# Designing a nanobody against Werner syndrome protein

The target was a variant of human Werner syndrome protein, possibly a single domain of it.

Target sequence: GSSGSSGSSQPVISAQEQETQIVLYGKLVEARQKHANKMDVPPAILATNKILVDMAKMRPTTVENVKRIDGVSEGKAAMLAPLWEVIKHFCQTNSVQTDLFSSTKPQSGPSSG

Starting nanobody, numbered sequentially rather than by an antibody scheme: QVQLVETGGGLVQAGGSLRLSCAASGNSPSFVVMGWYRQAPGKQRELVAAIDSDGLALYADSVQGRFTISRDNAKNAVYLQMNSLTPEDTAVYFCNAKRFKGRSSSEFESYWGQGTQVTVSS

The two are predicted to dock like this:
Amino acid sequence: GSSGSSGSSQPVISAQEQETQIVLYGKLVEARQKHANKMDVPPAILATNKILVDMAKMRPTTVENVKRIDGVSEGKAAMLAPLWEVIKHFCQTNSVQTDLFSSTKPQSGPSSG
Amino acid sequence: QVQLVETGGGLVQAGGSLRLSCAASGNSPSFVVMGWYRQAPGKQRELVAAIDSDGLALYADSVQGRFTISRDNAKNAVYLQMNSLTPEDTAVYFCNAKRFKGRSSSEFESYWGQGTQVTVSS
């Protein structure tokens, strides 16, 4: 019989990237709780779990980039500064990239012409 | 100067309802979080409900399903609809509003009303 394609892919992130996101998420949960205690508000008012998951994936480090996460308004963005500082520190310490937002940038593709 | 003015407290029979209102007076900034806290005699103040500028509302377990917090950003006002009241809800209720100073969220200002008494009789 003809060989079937086995190349159907699911989006796959490396085991290293999965562990990075898991560890960073845990640090973000901890930072959220610390900041919520200072403000005497429930932690989810500062950032929902979904926002923290997205922050662990995209790793924003600026107010401009944190506002690109779904559910983050201008007012919410100010609440997130302690969290993106955690991201900065974590990523520096672990030598991993920050600010992983898809953007259209000019980029050298295959040269033609 | 920001002043929060609370209205709507009073005496009500168990099972009844009250609606608390709180509005900022003066030239108030936009608040990032508004909320209601309460303090019964001899007890520490506790959070009742909080609401962010986008309308996400969170509640203490003891009031979940009975109380509804809402806000009107244009009026800089926050409301608490309290249904199915019990004598355990008797307390002074305080309005609170928070804003951040500048772009850093590590520094915030918290504003409190003077409180309004809610008394629920059996």

All structures and binding effects here were computed, and none has been tested at the bench.

## 1. V33W

Versus the running best, at this point the starting nanobody, the V33W mutant was predicted to be a far weaker binder. Val33 in CDR1 had rested against the target's Met79, and with tryptophan there the nanobody could not be placed reliably. A large indole probably did not fit a space suited to valine.

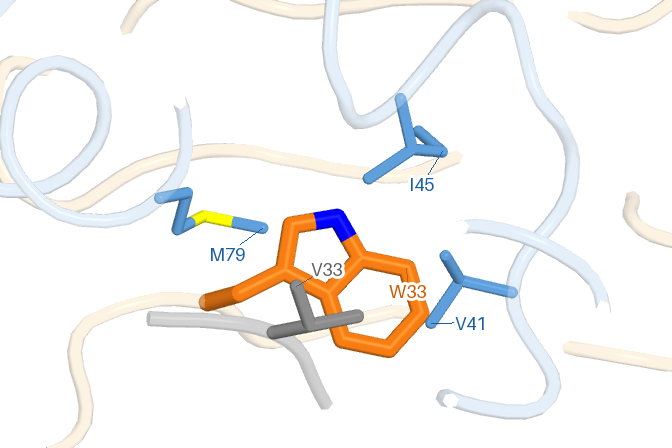
V33W beside target Val41, Ile45 and Met79, with the old side chain in gray, the new one in orange and target residues in blue. These views use one predicted model apiece and draw its polar contacts as dashes; some don't hold up in repeat predictions, and the text doesn't count them.

## 2. L56H

The model suggested that L56H severely hindered recognition of the target. Leu56 in CDR2 had only grazed target Ala44, Ile45 and Thr48, yet the mutant had no dependable binding geometry. A polar ring may have suited this largely nonpolar patch poorly, though such light contacts hardly explained the size of the loss.

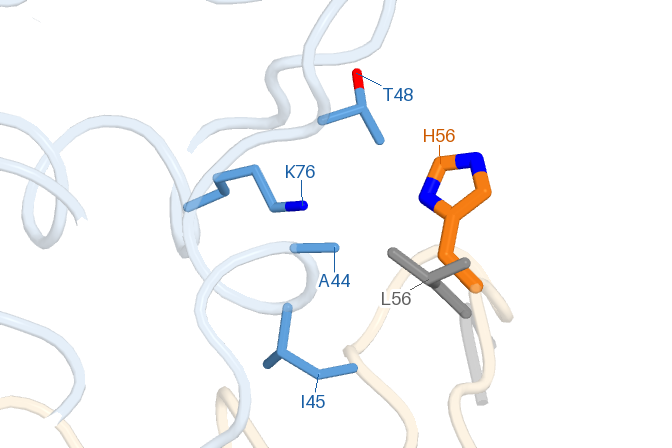
L56H near target Ala44, Ile45, Thr48 and Lys76.

## 3. D52W/L56W

Following D52W/L56W, predicted binding was reduced. In CDR2, Asp52 had formed a salt bridge with target Lys76 and leaned on target Ile45, while Leu56 made only glancing contact. The double mutant's position on the target was uncertain. Lost charge and added bulk were both plausible causes, but the two swaps could not be separated.

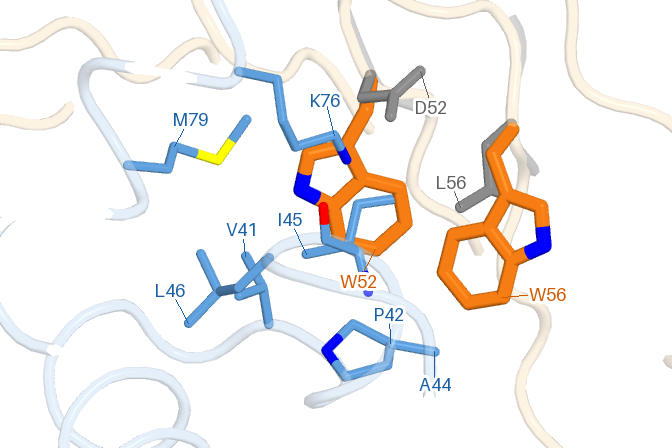
D52W/L56W laid onto the earlier design's pose, with target residues including Ala44, Ile45 and Lys76.

## 4. D52E

Against the running best, D52E was expected to bind far more weakly. Glutamate kept the negative charge that the nanobody's Asp52 had offered to target Lys76, but no convincing complex emerged. Charge alone was apparently not enough, and one extra methylene may have upset the local fit.

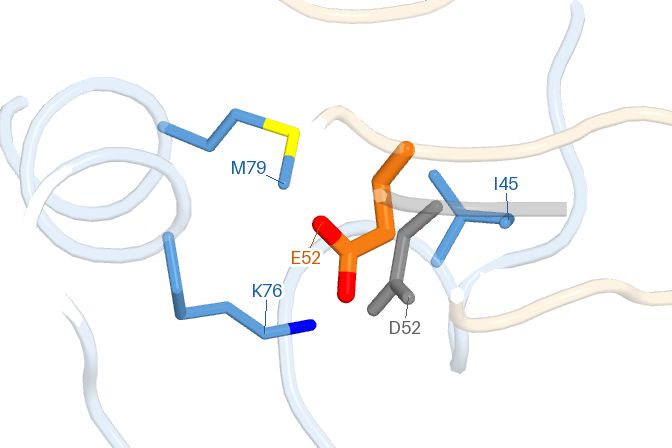
D52E with target Ile45, Lys76 and Met79.

## 5. D52A

Modeling indicated that D52A greatly impaired recognition. Alanine removed the carboxylate that had paired with target Lys76, and again the binding mode was unresolved. Together with D52E, this suggested that nanobody position 52 needed both the charge and the reach of aspartate. The starting design remained the running best.

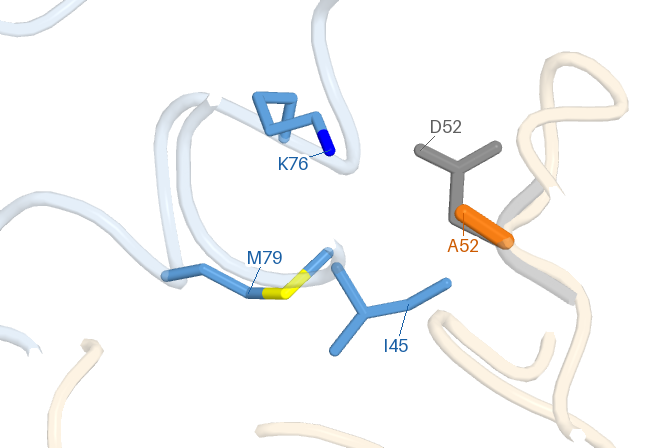
D52A laid onto the earlier design's pose, beside target Ile45, Lys76 and Met79.

## 6. L58A

After L58A, computed binding was enhanced. Leu58 in CDR2 had covered target Pro42, Ala44 and Ile45, and alanine kept Pro42 and Ile45. Elsewhere, target Ile45 traded its contact with the nanobody's Asp52 for one with Val33, and the nanobody's Phe108 left target Lys38. The smaller side chain may have let the surfaces settle together more comfortably. L58A was carried forward.

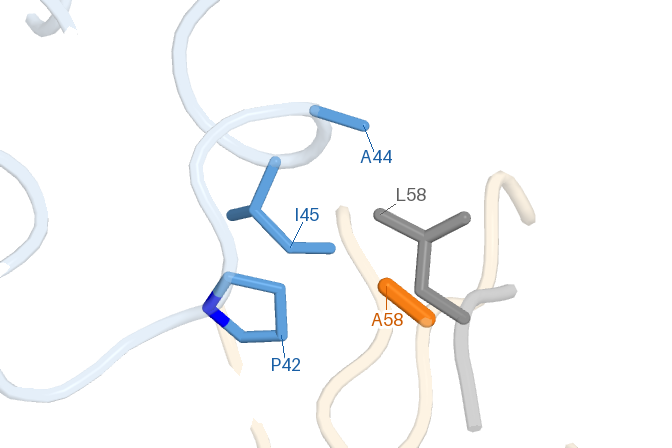
L58A against target Pro42, Ala44 and Ile45.

## 7. S53D/K101R

Compared with the running best, S53D/K101R was predicted to be the stronger binder. Ser53 in CDR2 had scarcely reached target Ser73, whereas aspartate, a good acceptor, hydrogen-bonded to it. Neither lysine nor arginine at CDR3 position 101 held a lasting contact. The new bond was the more visible explanation, although neither swap was tested alone. Both joined L58A in the running best.

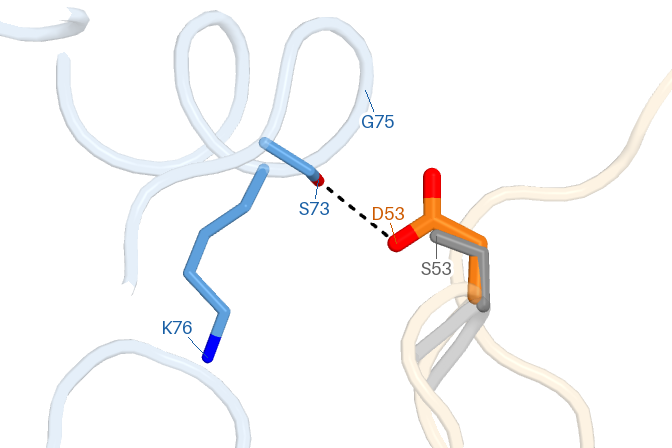
S53D with target Ser73, Gly75 and Lys76.

## 8. S106L

The model suggested that S106L hindered recognition. Ser106 in CDR3 had sat against target Pro82, and leucine kept that contact while also reaching target His35. The contacts did not explain the loss, but they showed that touching more of the target was no guarantee of improvement.

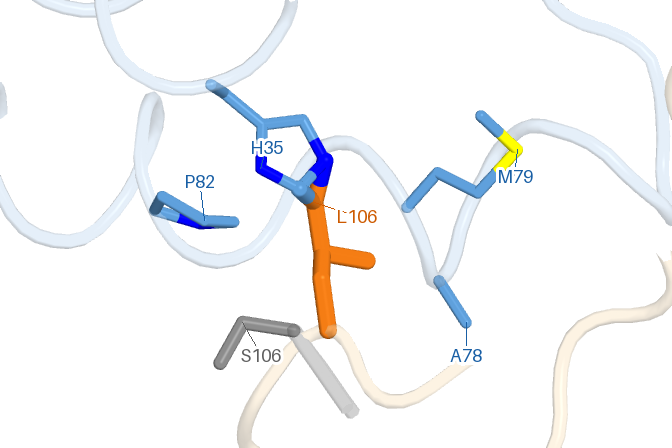
S106L near target His35, Ala78, Met79 and Pro82.

## 9. D54G

Following D54G, predicted binding was essentially unaltered. Asp54 in CDR2 had hydrogen-bonded to target Ser73 in the starting design, but in the running best it only brushed that residue and target Gly71. Glycine gave up these contacts at little apparent cost. The swap was not kept.

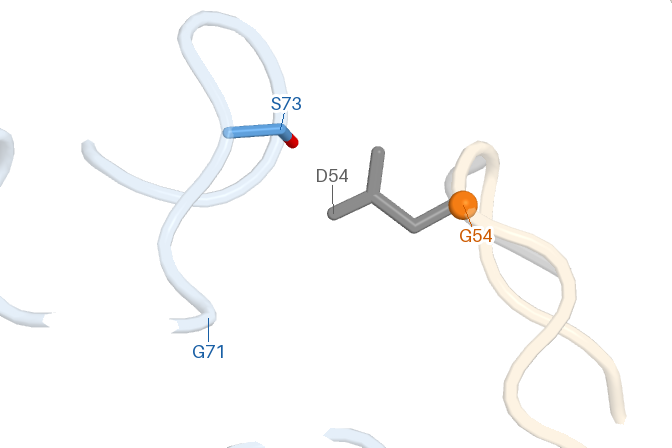
D54G beside target Gly71 and Ser73.

## 10. F100Y

Versus the running best, F100Y was modeled as the weaker binder. Phe100 in CDR3 had nestled among target Met39, Ala78 and Met79. Tyrosine kept the methionines, lost Ala78 and hydrogen-bonded to target His35. That bond perhaps failed to repay the cost of bringing a hydroxyl into greasy surroundings.

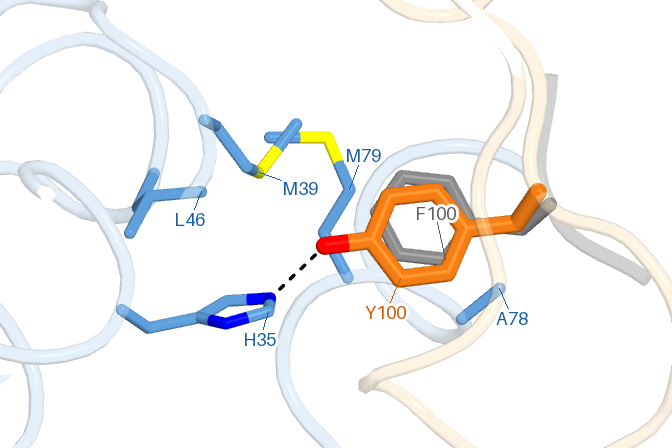
F100Y among target His35, Met39, Leu46, Ala78 and Met79.

## 11. V32L

According to the model, V32L impaired recognition. Leucine at this CDR1 position touched target Gly75 and Met79, just as valine had, but other contacts shifted. The nanobody's Val33 and Lys98 lost their packing against target Met79 and Met39, respectively, and its Asp53 lost the bond to target Ser73.

New contacts from nanobody Ala50 to target Pro42 and nanobody Phe108 to target Met79 did not compensate. The longer side chain may have nudged the interface out of register.

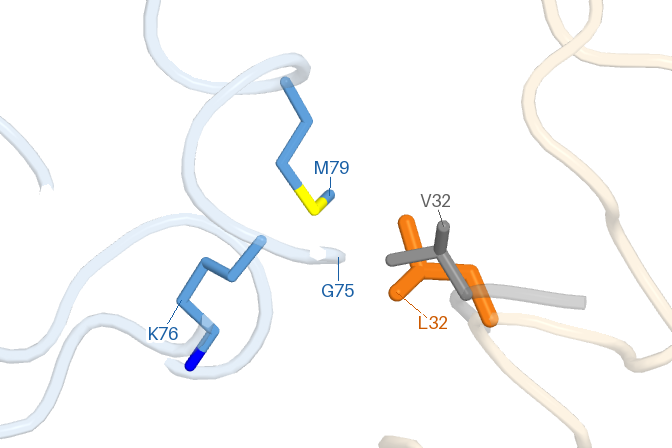
V32L with target Gly75, Lys76 and Met79.

## 12. A50I

With A50I, computed binding was reduced. Ala50 in CDR2 had touched target Ile45, and isoleucine added target Val41 and Pro42, while the nanobody's Phe108 regained target Lys38. The extra contacts gave no direct reason for the decline, though a branched side chain could have crowded the patch where trimming nanobody Leu58 had helped.

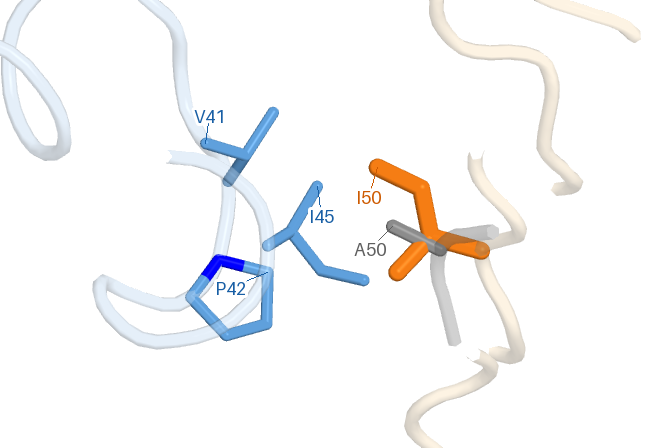
A50I against target Val41, Pro42 and Ile45.

## 13. D53N/D54L

Relative to the running best, D53N/D54L was expected to bind more weakly. In CDR2, Asn53 preserved the hydrogen bond to target Ser73, and Leu54 lay against that serine where aspartate had only skimmed it. Removing two negative charges near target Lys76 may have hurt, as may placing leucine at a polar edge. Neither swap could be singled out.

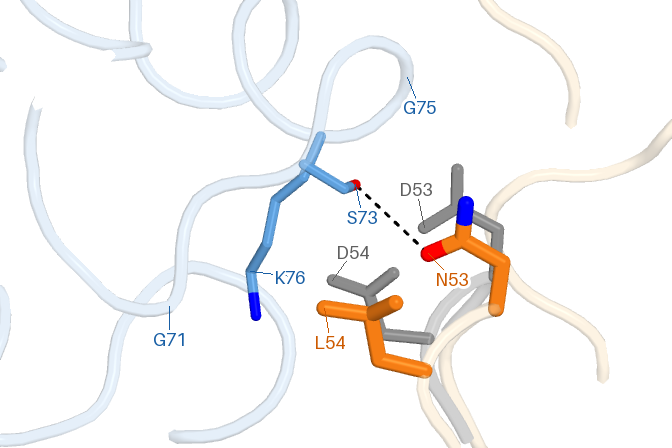
D53N/D54L near target Gly71, Ser73, Gly75 and Lys76.

## 14. S104W

The model suggested that S104W hampered recognition. Ser104 in CDR3 had made faint contact with target Ala81, whereas tryptophan reached target Val63, outside the main binding site. Accommodating the ring there might have strained the loop, but the contacts alone left the cause open.

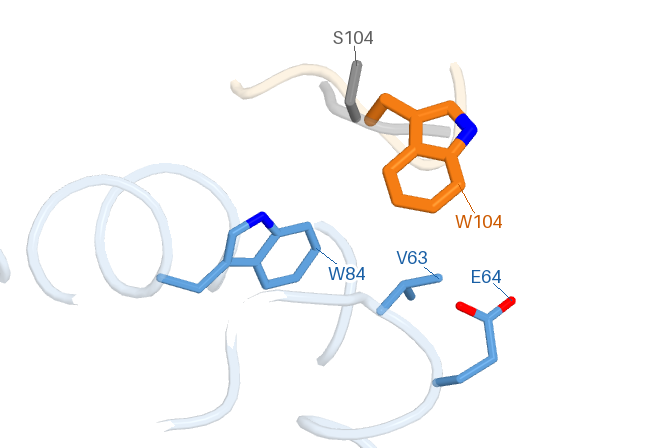
S104W with target Val63, Glu64 and Trp84.

## 15. D52E/F100Y

Following D52E/F100Y, predicted binding was sharply reduced. The nanobody's Glu52 still formed the salt bridge with target Lys76, and its Tyr100 kept target Met39, Ala78 and Met79 while bonding to target His35. However, nanobody Asp53 lost its hydrogen bond to target Ser73. Each swap had already been unfavorable alone, and here the longer acid may have held its salt bridge at the expense of CDR2's fit.

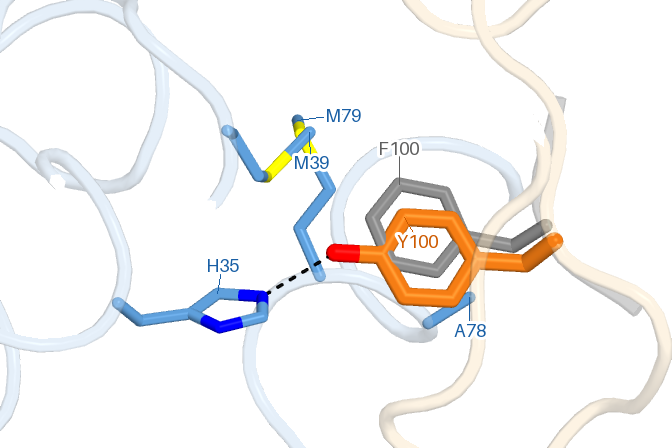
The F100Y swap of this pair, with target His35, Met39, Ala78 and Met79.

## 16. F100G/S104H

The F100G/S104H mutant was predicted to bind about as well as the running best. In CDR3, glycine gave up Phe100's contacts with target Met39, Ala78 and Met79, and histidine lost Ser104's light touch on target Ala81. Neither new residue engaged the target consistently, so the contacts did not explain the tie. Either the phenyl ring mattered less than it appeared to, or the swaps offset each other. They were not kept.

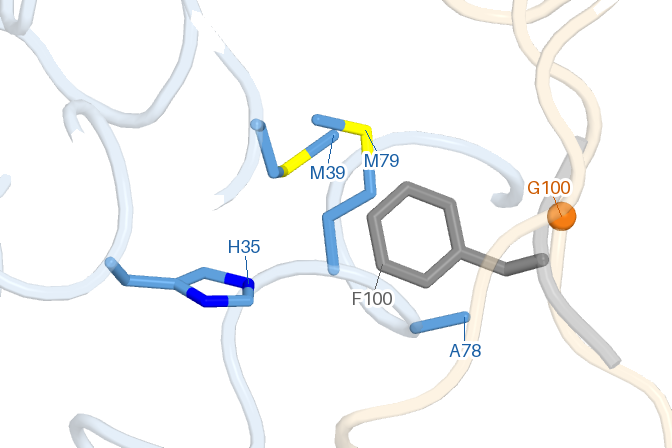
F100G beside target His35, Met39, Ala78 and Met79.

## 17. F108E

Modeling indicated that F108E enhanced recognition of the target. Phe108 in CDR3 had pressed against target Met39, which glutamate only grazed. The nanobody's Lys98 also stopped packing against that methionine, while its Val32 gained contact with target Lys76. A small repositioning could have been responsible, as could attraction to nearby target Lys38, although no salt bridge appeared there. The swap was kept.

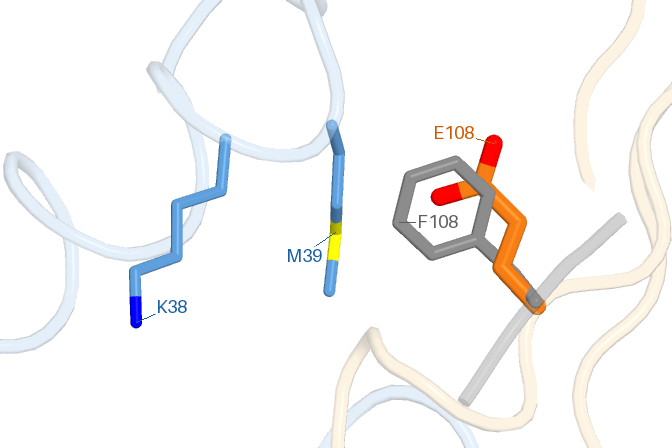
F108E near target Lys38 and Met39.

## The overall best design

The best design carried S53D/L58A/K101R/F108E. It was predicted to bind far better than the starting nanobody, and its interface was modeled with confidence.

Final sequence: QVQLVETGGGLVQAGGSLRLSCAASGNSPSFVVMGWYRQAPGKQRELVAAIDDDGLAAYADSVQGRFTISRDNAKNAVYLQMNSLTPEDTAVYFCNAKRFRGRSSSEEESYWGQGTQVTVSS

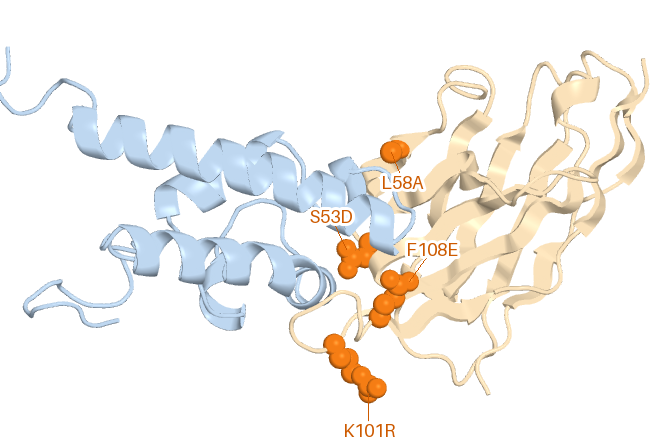
The final complex, with the target in pale blue, the nanobody in pale orange and the side chains that differ from the start as orange spheres.

## What this target wants from a binder

The predictions favored compact nonpolar side chains against the target's helices and the adjoining Pro42. The nanobody's Val32 and Val33 together met target Gly75, Lys76, Met79 and Ile45. Its Ala50 and Ala58 covered target Pro42 and Ile45, and its Leu56 lay on target Ala44.

Among polar contacts, they favored aspartate at nanobody position 52 for target Lys76, and probably another at 53 for target Ser73. The nanobody's Tyr37 and Lys98 bonded to the backbone of target Asp40 and Met39, respectively, and its Leu47 met target Pro42, but these positions were never varied. In CDR3, glutamate was preferred to phenylalanine at 108. Phenylalanine was preferred to tyrosine at 100, though the ring was not shown to be essential.

The predictions argued against replacing the nanobody's Asp52 or Leu56, or adding bulk at its positions 32, 33, 50, 104 and 106. Larger side chains often reached more of the target and still fared worse, so the models seemed to reward a close fit over extra contact.